How does a small protein grip a surface studded with arginines? The target, a DUF4157 domain-containing protein from Actinomycetota, sets this problem: positive side chains line its helices, while a nearby strand and loops offer proline, glycine, leucine and methionine. A binder must answer the charge and cover the nonpolar ground in one pose.

The binder is a nanobody, a single antibody domain that makes contact mainly through three loops: CDR1, CDR2 and CDR3. Every structure here is a model, and every verdict on binding is a computed interface score, not a measurement. Residues are numbered sequentially along each chain shown.

Target sequence: MATARLSSAPPAVRLRHVLNWINVSTPLGLAVARAGGARRRPGPMLLTLAEGYRWPFPTGGAFTVGDVVITRSTIRRLRQRHPRVLRHEEIHSRQWAYCLGLPFLPLYGLAMTWSWVRTGDRAARCFFERQAGLADGGYRDVPPRSWGSQAPRAVRP

Starting binder sequence: QVQLQESGGGLEQAGDSLRLSCAASGLDDYTNAMGWFRQAPGKEREFVAYIDNLEGDIYYTNSVKGRFTISRDNAKNTVYLQMNSLKPEDTAVYYCARSYYADYGTKPSGYNYWGQGTQVTVSS

The two are predicted to dock like this:
Amino acid sequence: MATARLSSAPPAVRLRHVLNWINVSTPLGLAVARAGGARRRPGPMLLTLAEGYRWPFPTGGAFTVGDVVITRSTIRRLRQRHPRVLRHEEIHSRQWAYCLGLPFLPLYGLAMTWSWVRTGDRAARCFFERQAGLADGGYRDVPPRSWGSQAPRAVRP
Amino acid sequence: QVQLQESGGGLEQAGDSLRLSCAASGLDDYTNAMGWFRQAPGKEREFVAYIDNLEGDIYYTNSVKGRFTISRDNAKNTVYLQMNSLKPEDTAVYYCARSYYADYGTKPSGYNYWGQGTQVTVSS
Repeated sequence: MATARLSSAPPAVRLRHVLNWINVSTPLGLAVARAGGARRRPGPMLLTLAEGYRWPFPTGGAFTVGDVVITRSTIRRLRQRHPRVLRHEEIHSRQWAYCLGLPFLPLYGLAMTWSWVRTGDRAARCFFERQAGLADGGYRDVPPRSWGSQAPRAVRP
Repeated sequence: QVQLQESGGGLEQAGDSLRLSCAASGLDDYTNAMGWFRQAPGKEREFVAYIDNLEGDIYYTNSVKGRFTISRDNAKNTVYLQMNSLKPEDTAVYYCARSYYADYGTKPSGYNYWGQGTQVTVSS
């Protein structure tokens, strides 16, 4: 089953899957889902879907650790509100893989802090969230804090 | 590798019924959608129907609603398209398709595996 499933998957999906096991992010995601009481099932693109997560943190509709997409509600409900949410979370799974697992967390934190400084919104200018598609994840595109009406005081716009 | 084989096409008269089958070889635990597309001569491939593998939700293009029914048999790894009340405008090559994408949708670009197609011809 698992071997046949892996060998049938597209090469890029296989690579992401292997990398997230090697870098321990998928085992971590499975542990987090289990600790939160979530029920797990197979998802598209070799993702694991974990539904019914009971802890209030992290906040938001869903979050991804390695190949594991975790939500406090159901994937059906998330897809009804945001039809492309699984695409968004799959891109986060690739970010875990390409940032070699746990290093992704501080990189994400830096990007979130940058977004907060620029806009007051932790997601709108976060590189990782913009790469995953803000609207697909239920975020708004908040512009940078504007000094534009008084921009003549600034050297550049 | 997922390989798809359509069957059941043929020549029918308007008002008749026809059932298409699409058998897949290979494991599809990660397949997110199974669907049917059709291509009439000189036209682009157009969406007909899909069935979502995660939730079982079904969606049809407007021109076939109420006439066509998509279904699946997971034990045989087969998807079906029951076509009732056939019209001459249903004449096309019908392709089955499968997607592992999370956002497959109704466009051909959202699907990864395709059958070779089966001709359906409806005379008036």

At the start, the binder's acidic residues meet target arginines: Asp52 pairs with Arg79, Glu55 with Arg41 and Arg76, Asp57 with Arg76, and Asp103 with Arg84 and Arg87. Each step below tests mutations on the incumbent, the best design so far, and a superior variant takes its place.

### Three loops at once

What happens with phenylalanine in place of Asn32, isoleucine in place of Leu54 and serine in place of Tyr113? In the binder, Asn32 lies against the target's Pro44. Leu54 covers Pro44, Leu49 and Arg79, and its backbone hydrogen-bonds to Arg41. The Tyr113 side chain hydrogen-bonds to the backbone of Ser8.

The variant is far inferior by the score, so the starting design remains the incumbent. The model settles on no trustworthy pose, so the new contacts can't be read. Losing the tyrosine's hydrogen bond may contribute, but three mutations arrive together and none can be singled out.

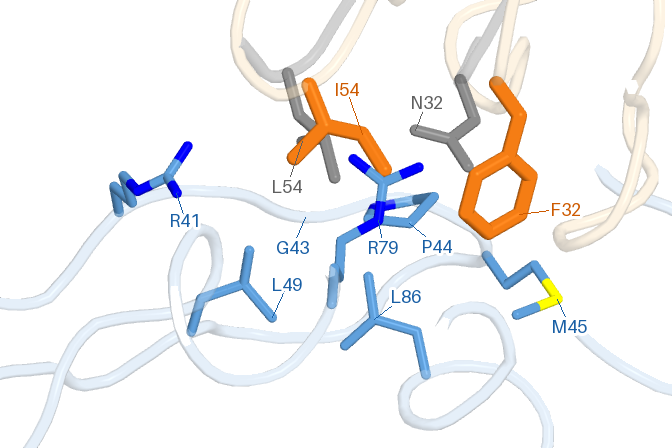
Leu54 to isoleucine and Asn32 to phenylalanine, with old side chains gray, new ones orange and target residues, including Pro44, Leu49 and Arg79, blue. Only one of the repeated predictions is pictured each time, with dashes for its possible hydrogen bonds; the description keeps to bonds found in a majority of the models.

### Position 31 in CDR1

Can proline in place of Thr31 find a use for a residue that has no steady contact with the target?

It brings a predicted gain, and the proline variant becomes the incumbent. Pro31 now rests against the target's Pro42, Gly43 and Pro44. Elsewhere, the binder's Tyr50 hydrogen-bonds to Arg79 and Tyr101 reaches Arg87, while Leu54 leaves Leu49 and Glu55 comes close to the like-charged Glu51. A plausible reason for the gain is that a nonpolar side chain suits this nonpolar patch better than a polar threonine.

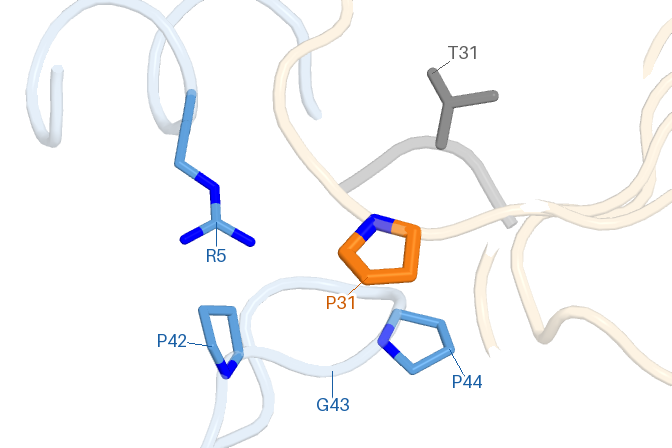
Thr31 to proline, beside the target's Arg5, Pro42, Gly43 and Pro44.

### Three neighbors in CDR3

Does CDR3 accept phenylalanine in place of Tyr100, tyrosine in place of Ala102 and tyrosine in place of Asp103? The Tyr100 side chain hydrogen-bonds to the backbone of the target's Ser8 and lies on Pro10 and Met45. Ala102 offers a backbone hydrogen bond to Arg79. Asp103 sits against Arg84 and forms a salt bridge with Arg87.

Computed binding goes down sharply, and the incumbent stays. No reliable pose emerges to show what the new side chains do. Replacing Asp103 removes a negative charge that faces arginines, a likely part of the trouble, though the step doesn't separate it from the other two mutations.

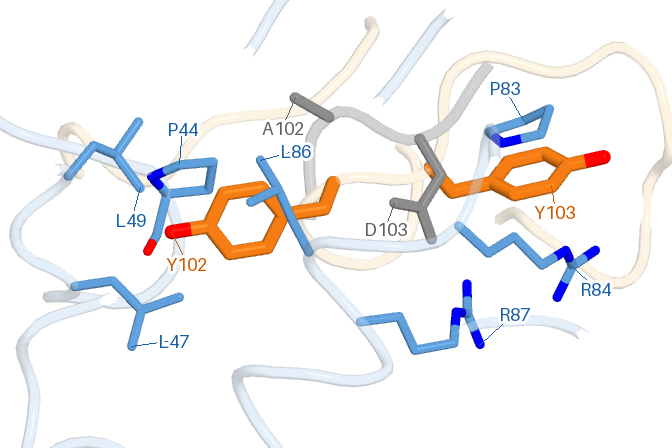
Ala102 and Asp103 to tyrosine, laid onto the earlier design's pose, near the target's Arg84, Leu86 and Arg87.

### Position 100 in CDR3

What if leucine stands in place of Tyr100, giving up the side chain's hydrogen bond to the Ser8 backbone but perhaps keeping the contact with the target's Pro10 and Met45?

By the score this variant is superior, and it becomes the incumbent. Leu100 still covers Pro10 and Met45, and the binder's Asp103 now also lies against Arg87. The hydrogen bond to Ser8 is gone, so it seems dispensable here; a purely nonpolar side chain probably suits proline and methionine well.

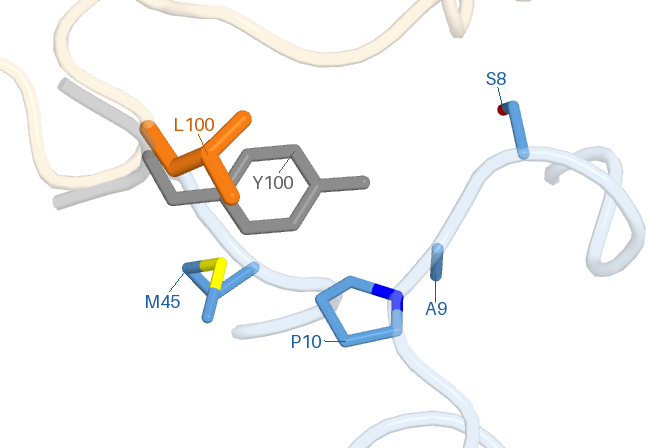
Tyr100 to leucine, beside the target's Ser8, Pro10 and Met45.

### Position 27 in CDR1

Leu27 only grazes the target's Ser8. Does it matter, then, if asparagine takes the place of Leu27?

It does: the predicted loss is large, and the incumbent is kept. Asn27 has no steady contact with the target, and the whole binder adopts a different pose. Such a slight contact can't account for so big a drop. Perhaps a polar side chain is poorly suited to a spot that held a nonpolar one, but the contacts leave this open.

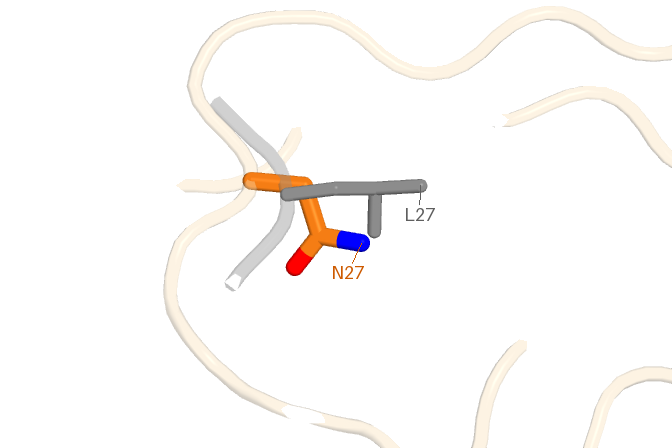
Leu27 to asparagine, with the old binder laid onto the new pose and no target residue close enough to be drawn.

### Aromatic, nonpolar and acidic changes in CDR3

Can CDR3 gain from tryptophan in place of Tyr101, leucine in place of Ala102 and aspartate in place of Asn112? Tyr101 lies on the target's Met45, Arg87 and Glu90 and hydrogen-bonds to Glu90. Ala102 gives its backbone hydrogen bond to Arg79, and Asn112 has only a marginal contact with Arg87.

The set is inferior by the score, and the incumbent holds its place. Trp101 keeps the packing but not the hydrogen bond. Leu102 adds contact with Pro44 and keeps the bond to Arg79, while Asp112 forms a salt bridge with Arg87. Meanwhile, Leu54 trades Pro44 for Arg41 and Leu49, Leu100 leaves Pro10, and Gly110 loses its backbone bond to Arg87. These losses may outweigh the additions, but blame can't be divided among the three mutations.

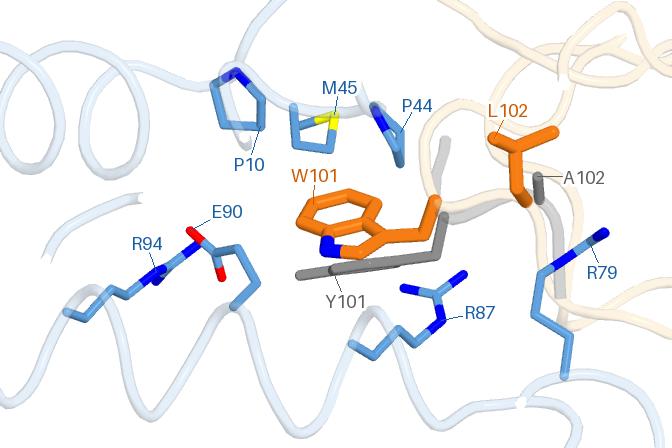
Tyr101 to tryptophan and Ala102 to leucine, near the target's Pro44, Arg79, Arg87 and Glu90.

### Position 55 in CDR2

Is the charge alone enough if aspartate, one carbon shorter, stands in place of Glu55? The glutamate forms salt bridges with the target's Arg41 and Arg76, lies against Arg76, and bonds to it through both backbone and side chain. It also sits near Glu51, whose charge repels it.

Computed binding falls a long way, so the incumbent is unchanged. The model gives no dependable pose for Asp55. The shorter side chain may not reach the same partners from this design's pose, but no contacts are available to confirm that.

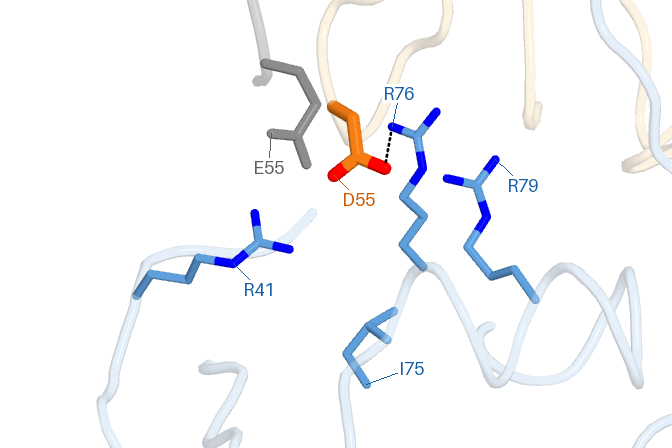
Glu55 to aspartate, near the target's Arg41, Arg76 and Arg79.

### Position 26 in CDR1

Does an added negative charge help at the edge of the interface, with aspartate in place of Gly26, which merely brushes the target's Ser8?

The score barely moves, and the incumbent carries on. Asp26 makes no steady contact with the target, so its charge probably has no close partner to act on.

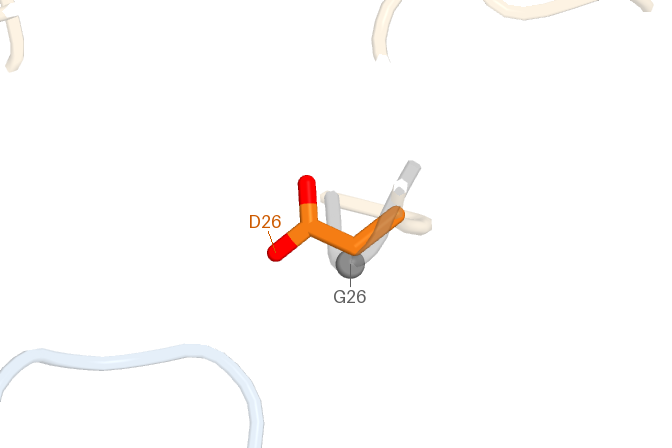
Gly26 to aspartate, with no target residue close enough to be drawn.

### A larger side chain at position 54

Would tyrosine in place of Leu54 cover more of the target? The leucine lies on Pro44 and Arg79, and its backbone hydrogen-bonds to Arg41.

The answer is a large predicted loss, and the incumbent stands. No pose is clear enough to show where Tyr54 goes. Tyrosine is much bulkier than leucine, so it may not fit the space between binder and target.

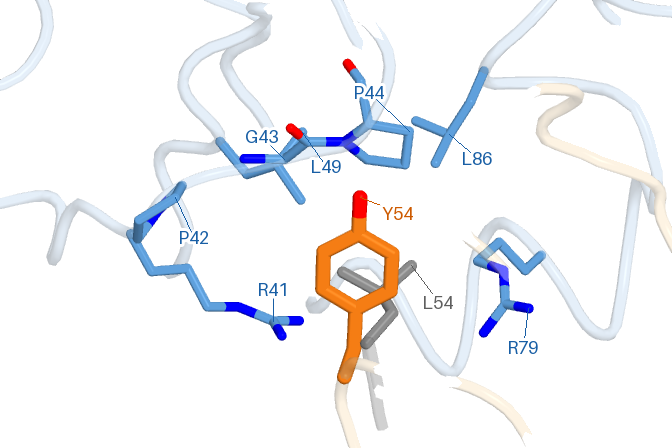
Leu54 to tyrosine, laid onto the earlier design's pose, near the target's Arg41, Pro44 and Arg79.

### Position 57 in CDR2

Asp57 forms a salt bridge with the target's Arg76. Does glutamate in place of Asp57, with the same charge on a longer side chain, serve as well?

Far from it: the variant is greatly inferior by the score, and the incumbent is retained. The modelled pose is too uncertain to tell whether the salt bridge survives. Since the charge is unchanged, the extra length is the likelier source of trouble.

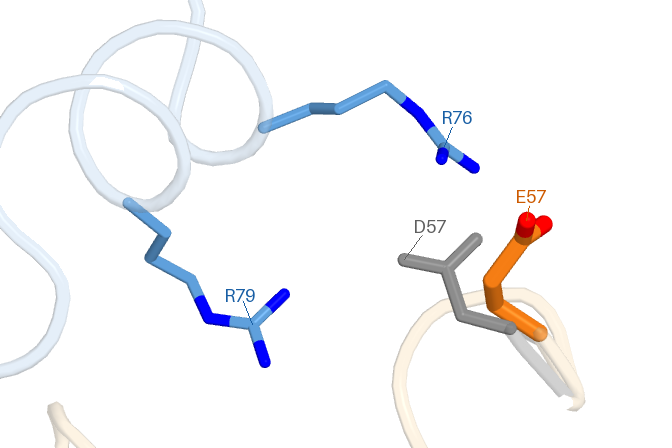
Asp57 to glutamate, laid onto the earlier design's pose, beside the target's Arg76 and Arg79.

### Position 101 in CDR3

Can methionine in place of Tyr101 do the same work? The tyrosine covers the target's Met45, Arg87 and Glu90, and hydrogen-bonds to Glu90.

Computed binding drops steeply, leaving the incumbent in place. No firm pose is available for Met101. Methionine has neither an aromatic ring nor a hydroxyl group, so it can't replace the tyrosine's hydrogen bond to Glu90, which may be part of the cost.

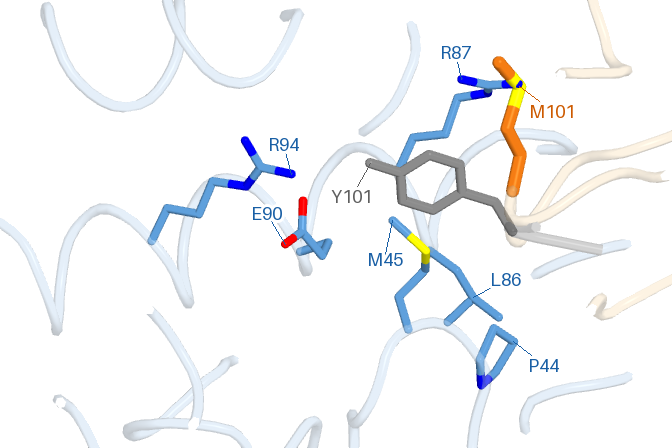
Tyr101 to methionine, laid onto the earlier design's pose, near the target's Met45, Arg87 and Glu90.

### The smallest change at position 102

How much can one methyl group matter, with glycine in place of Ala102, whose recorded contact is a backbone hydrogen bond to the target's Arg79?

A great deal, by the score: the predicted loss is large, and the incumbent remains. Gly102 keeps the bond to Arg79, but other binder residues lose ground: Asp28 leaves Ser8, Leu100 leaves Pro10, and Asp103 no longer lies against Arg87. The smaller residue may unsettle its surroundings, though these lost contacts hardly explain the full size of the drop.

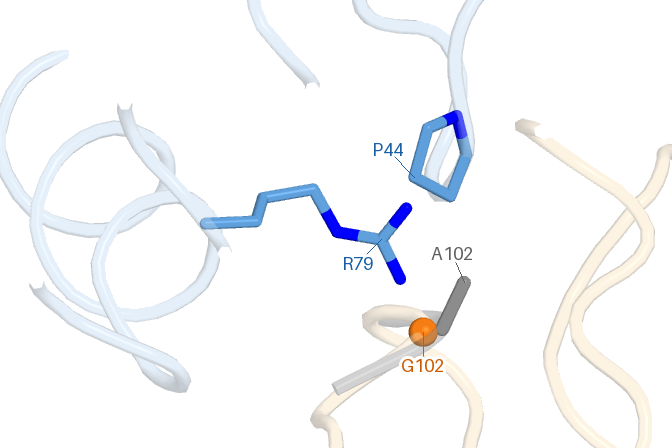
Ala102 to glycine, near the target's Pro44 and Arg79.

### CDR2 and CDR3 in combination

Do isoleucine in place of Leu54, tyrosine in place of Leu100 and glycine in place of Ala102 work as a set? Leu54 touches the target's Pro44 and Arg79 and bonds to Arg41 through its backbone, Leu100 covers Pro10 and Met45, and Ala102 bonds to Arg79 through its backbone.

There is a predicted loss, plain but not large, and the incumbent survives. All three new residues keep those contacts. The changes lie elsewhere: Asp28 leaves Ser8, Glu55 loses its salt bridge with Arg76, and Tyr101 loses its hydrogen bond to Glu90. Weaker polar pairing is a reasonable explanation, but no single mutation can be held responsible.

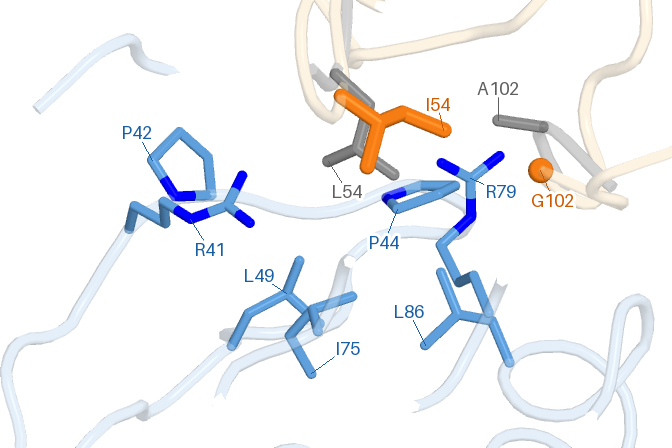
Leu54 to isoleucine and Ala102 to glycine, near the target's Arg41, Pro44 and Arg79.

### Redistributing acidic residues

What follows from threonine in place of Asp28, aspartate in place of Glu55 and aspartate in place of Asn112? Asp28 lies against the target's Ser8. Glu55 pairs with Arg41 and Arg76 near the unfavorable Glu51, and Asn112 hardly meets Arg87.

Computed binding goes up, and this triple variant becomes the incumbent. Thr28 has no steady contact. Asp55 forms salt bridges with Arg41 and Arg79 and keeps its backbone bond and packing at Arg76, while Asp112 gains a salt bridge with Arg87. Tyr30 leaves Leu46, and Leu100 leaves Pro10. Better-placed negative charge probably helps, but the credit belongs to the set: aspartate at 55 was costly by itself in an earlier background.

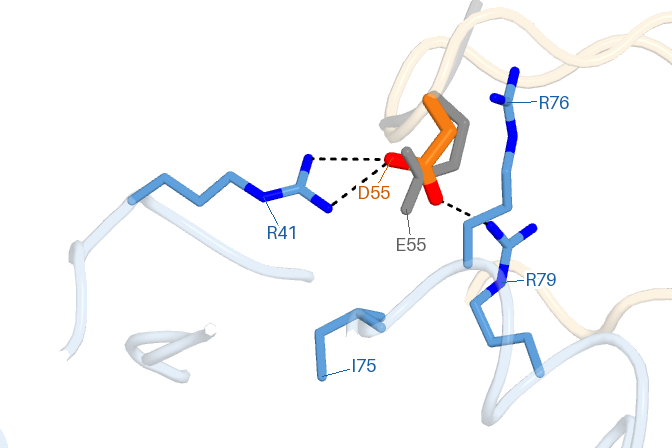
Glu55 to aspartate, near the target's Arg41, Arg76 and Arg79.

### Position 31 again

Is proline special here, or does isoleucine in place of Pro31 also suit the target's Pro42, Gly43 and Pro44?

The two are level by the score, so the incumbent keeps its proline. Ile31 touches the same three residues. Thr28 gains a hydrogen bond to Ser8, while Asp29 leaves Arg5 and Tyr30 leaves Pro44 and Met45. Both side chains are nonpolar, which may be what this patch mainly asks for.

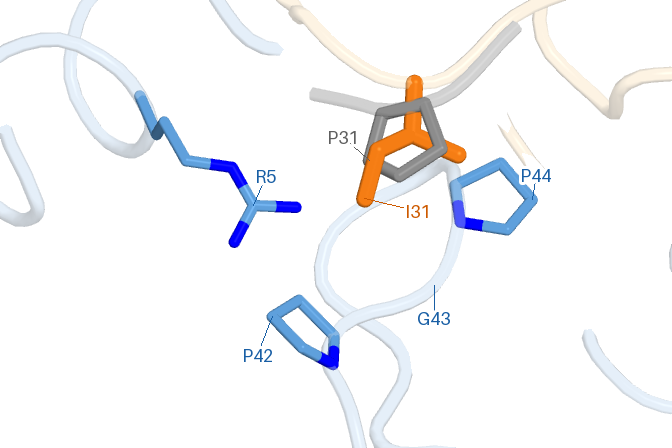
Pro31 to isoleucine, near the target's Arg5, Pro42, Gly43 and Pro44.

### Position 110 in CDR3

Gly110 hydrogen-bonds to the target's Arg87 through its backbone. Does asparagine in place of Gly110 disturb that?

Hardly: computed binding is essentially unchanged, and the incumbent stays. Asn110 makes the same backbone bond, and its side chain adds no recorded contact, which fits the neutral result.

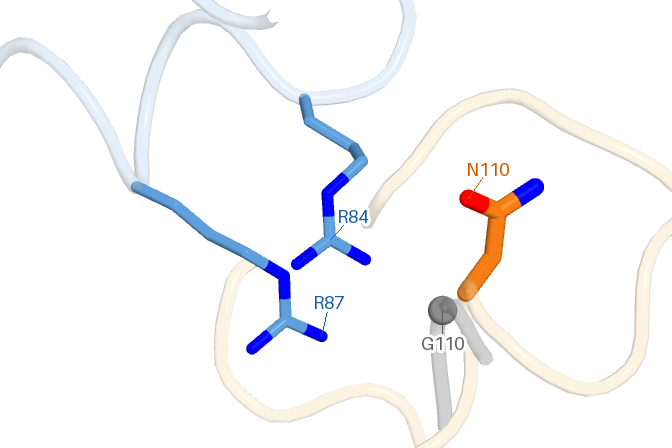
Gly110 to asparagine, beside the target's Arg84 and Arg87.

### A polar side chain at position 54

Can asparagine in place of Leu54 hold the same ground, where leucine covers the target's Pro44 and Arg79 and its backbone bonds to Arg41?

The predicted loss is large, and the incumbent is not replaced. With no trustworthy pose, the fate of those contacts is unknown. Asparagine is polar and offers less nonpolar surface to Pro44, a likely disadvantage.

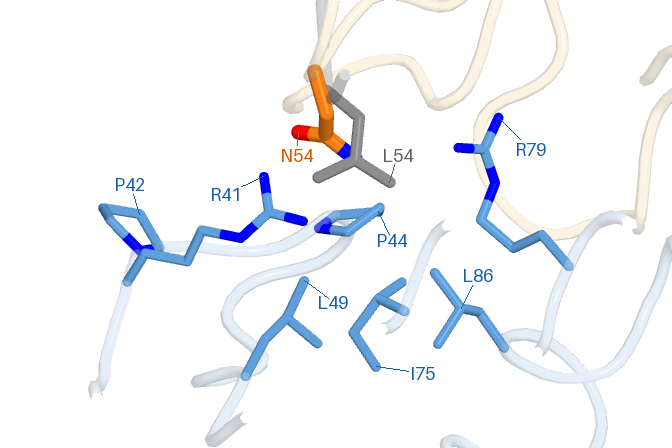
Leu54 to asparagine, laid onto the earlier design's pose, near the target's Arg41, Pro44 and Arg79.

### What this target wants from a binder

The overall best is the design with Thr28, Pro31, Asp55, Leu100 and Asp112. It is far superior to the start by the score, with a moderately confident predicted interface.

Final binder sequence: QVQLQESGGGLEQAGDSLRLSCAASGLTDYPNAMGWFRQAPGKEREFVAYIDNLDGDIYYTNSVKGRFTISRDNAKNTVYLQMNSLKPEDTAVYYCARSLYADYGTKPSGYDYWGQGTQVTVSS

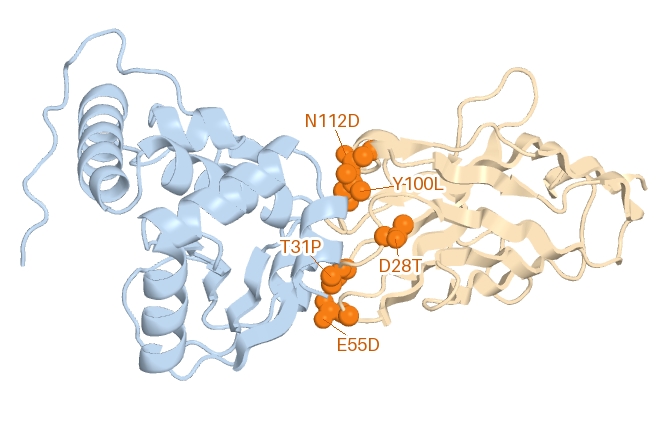
The whole final complex, with the target pale blue, the binder pale orange and the side chains that differ from the start shown as orange spheres.

The predictions favor acidic side chains placed precisely among the target's arginines. In the final model, binder residues Asp52 and Asp55 meet Arg79, Asp55 also meets Arg41, Asp57 meets Arg76, and Asp103 and Asp112 meet Arg87. Length matters as well as charge: glutamate at 57 is strongly disfavored, while aspartate at 55 fails alone yet belongs to a successful set. Aspartate at 112 appears in one inferior set and one superior set, so its own value is unsettled.

Nonpolar side chains suit the ground between the charges. Proline or isoleucine at 31 serves the Pro42 to Pro44 patch, and leucine at 100 serves Met45. Leucine is the safest choice at 54, where tyrosine and asparagine both bring large predicted losses; isoleucine there appears only in inferior sets. Leucine at 27 is also worth keeping, though its contacts don't fully say why.

In CDR3, the predictions favor tyrosine at 101, which reaches Met45, Arg87 and Glu90, and alanine at 102, where even glycine is costly. Positions 26 and 110 tolerate the one change tried at each. The choices to avoid are polar replacements at 27 and 54, extra bulk at 54, and a longer acid at 57. Removing the charge at 103 also looks risky, though it was tested only alongside other mutations.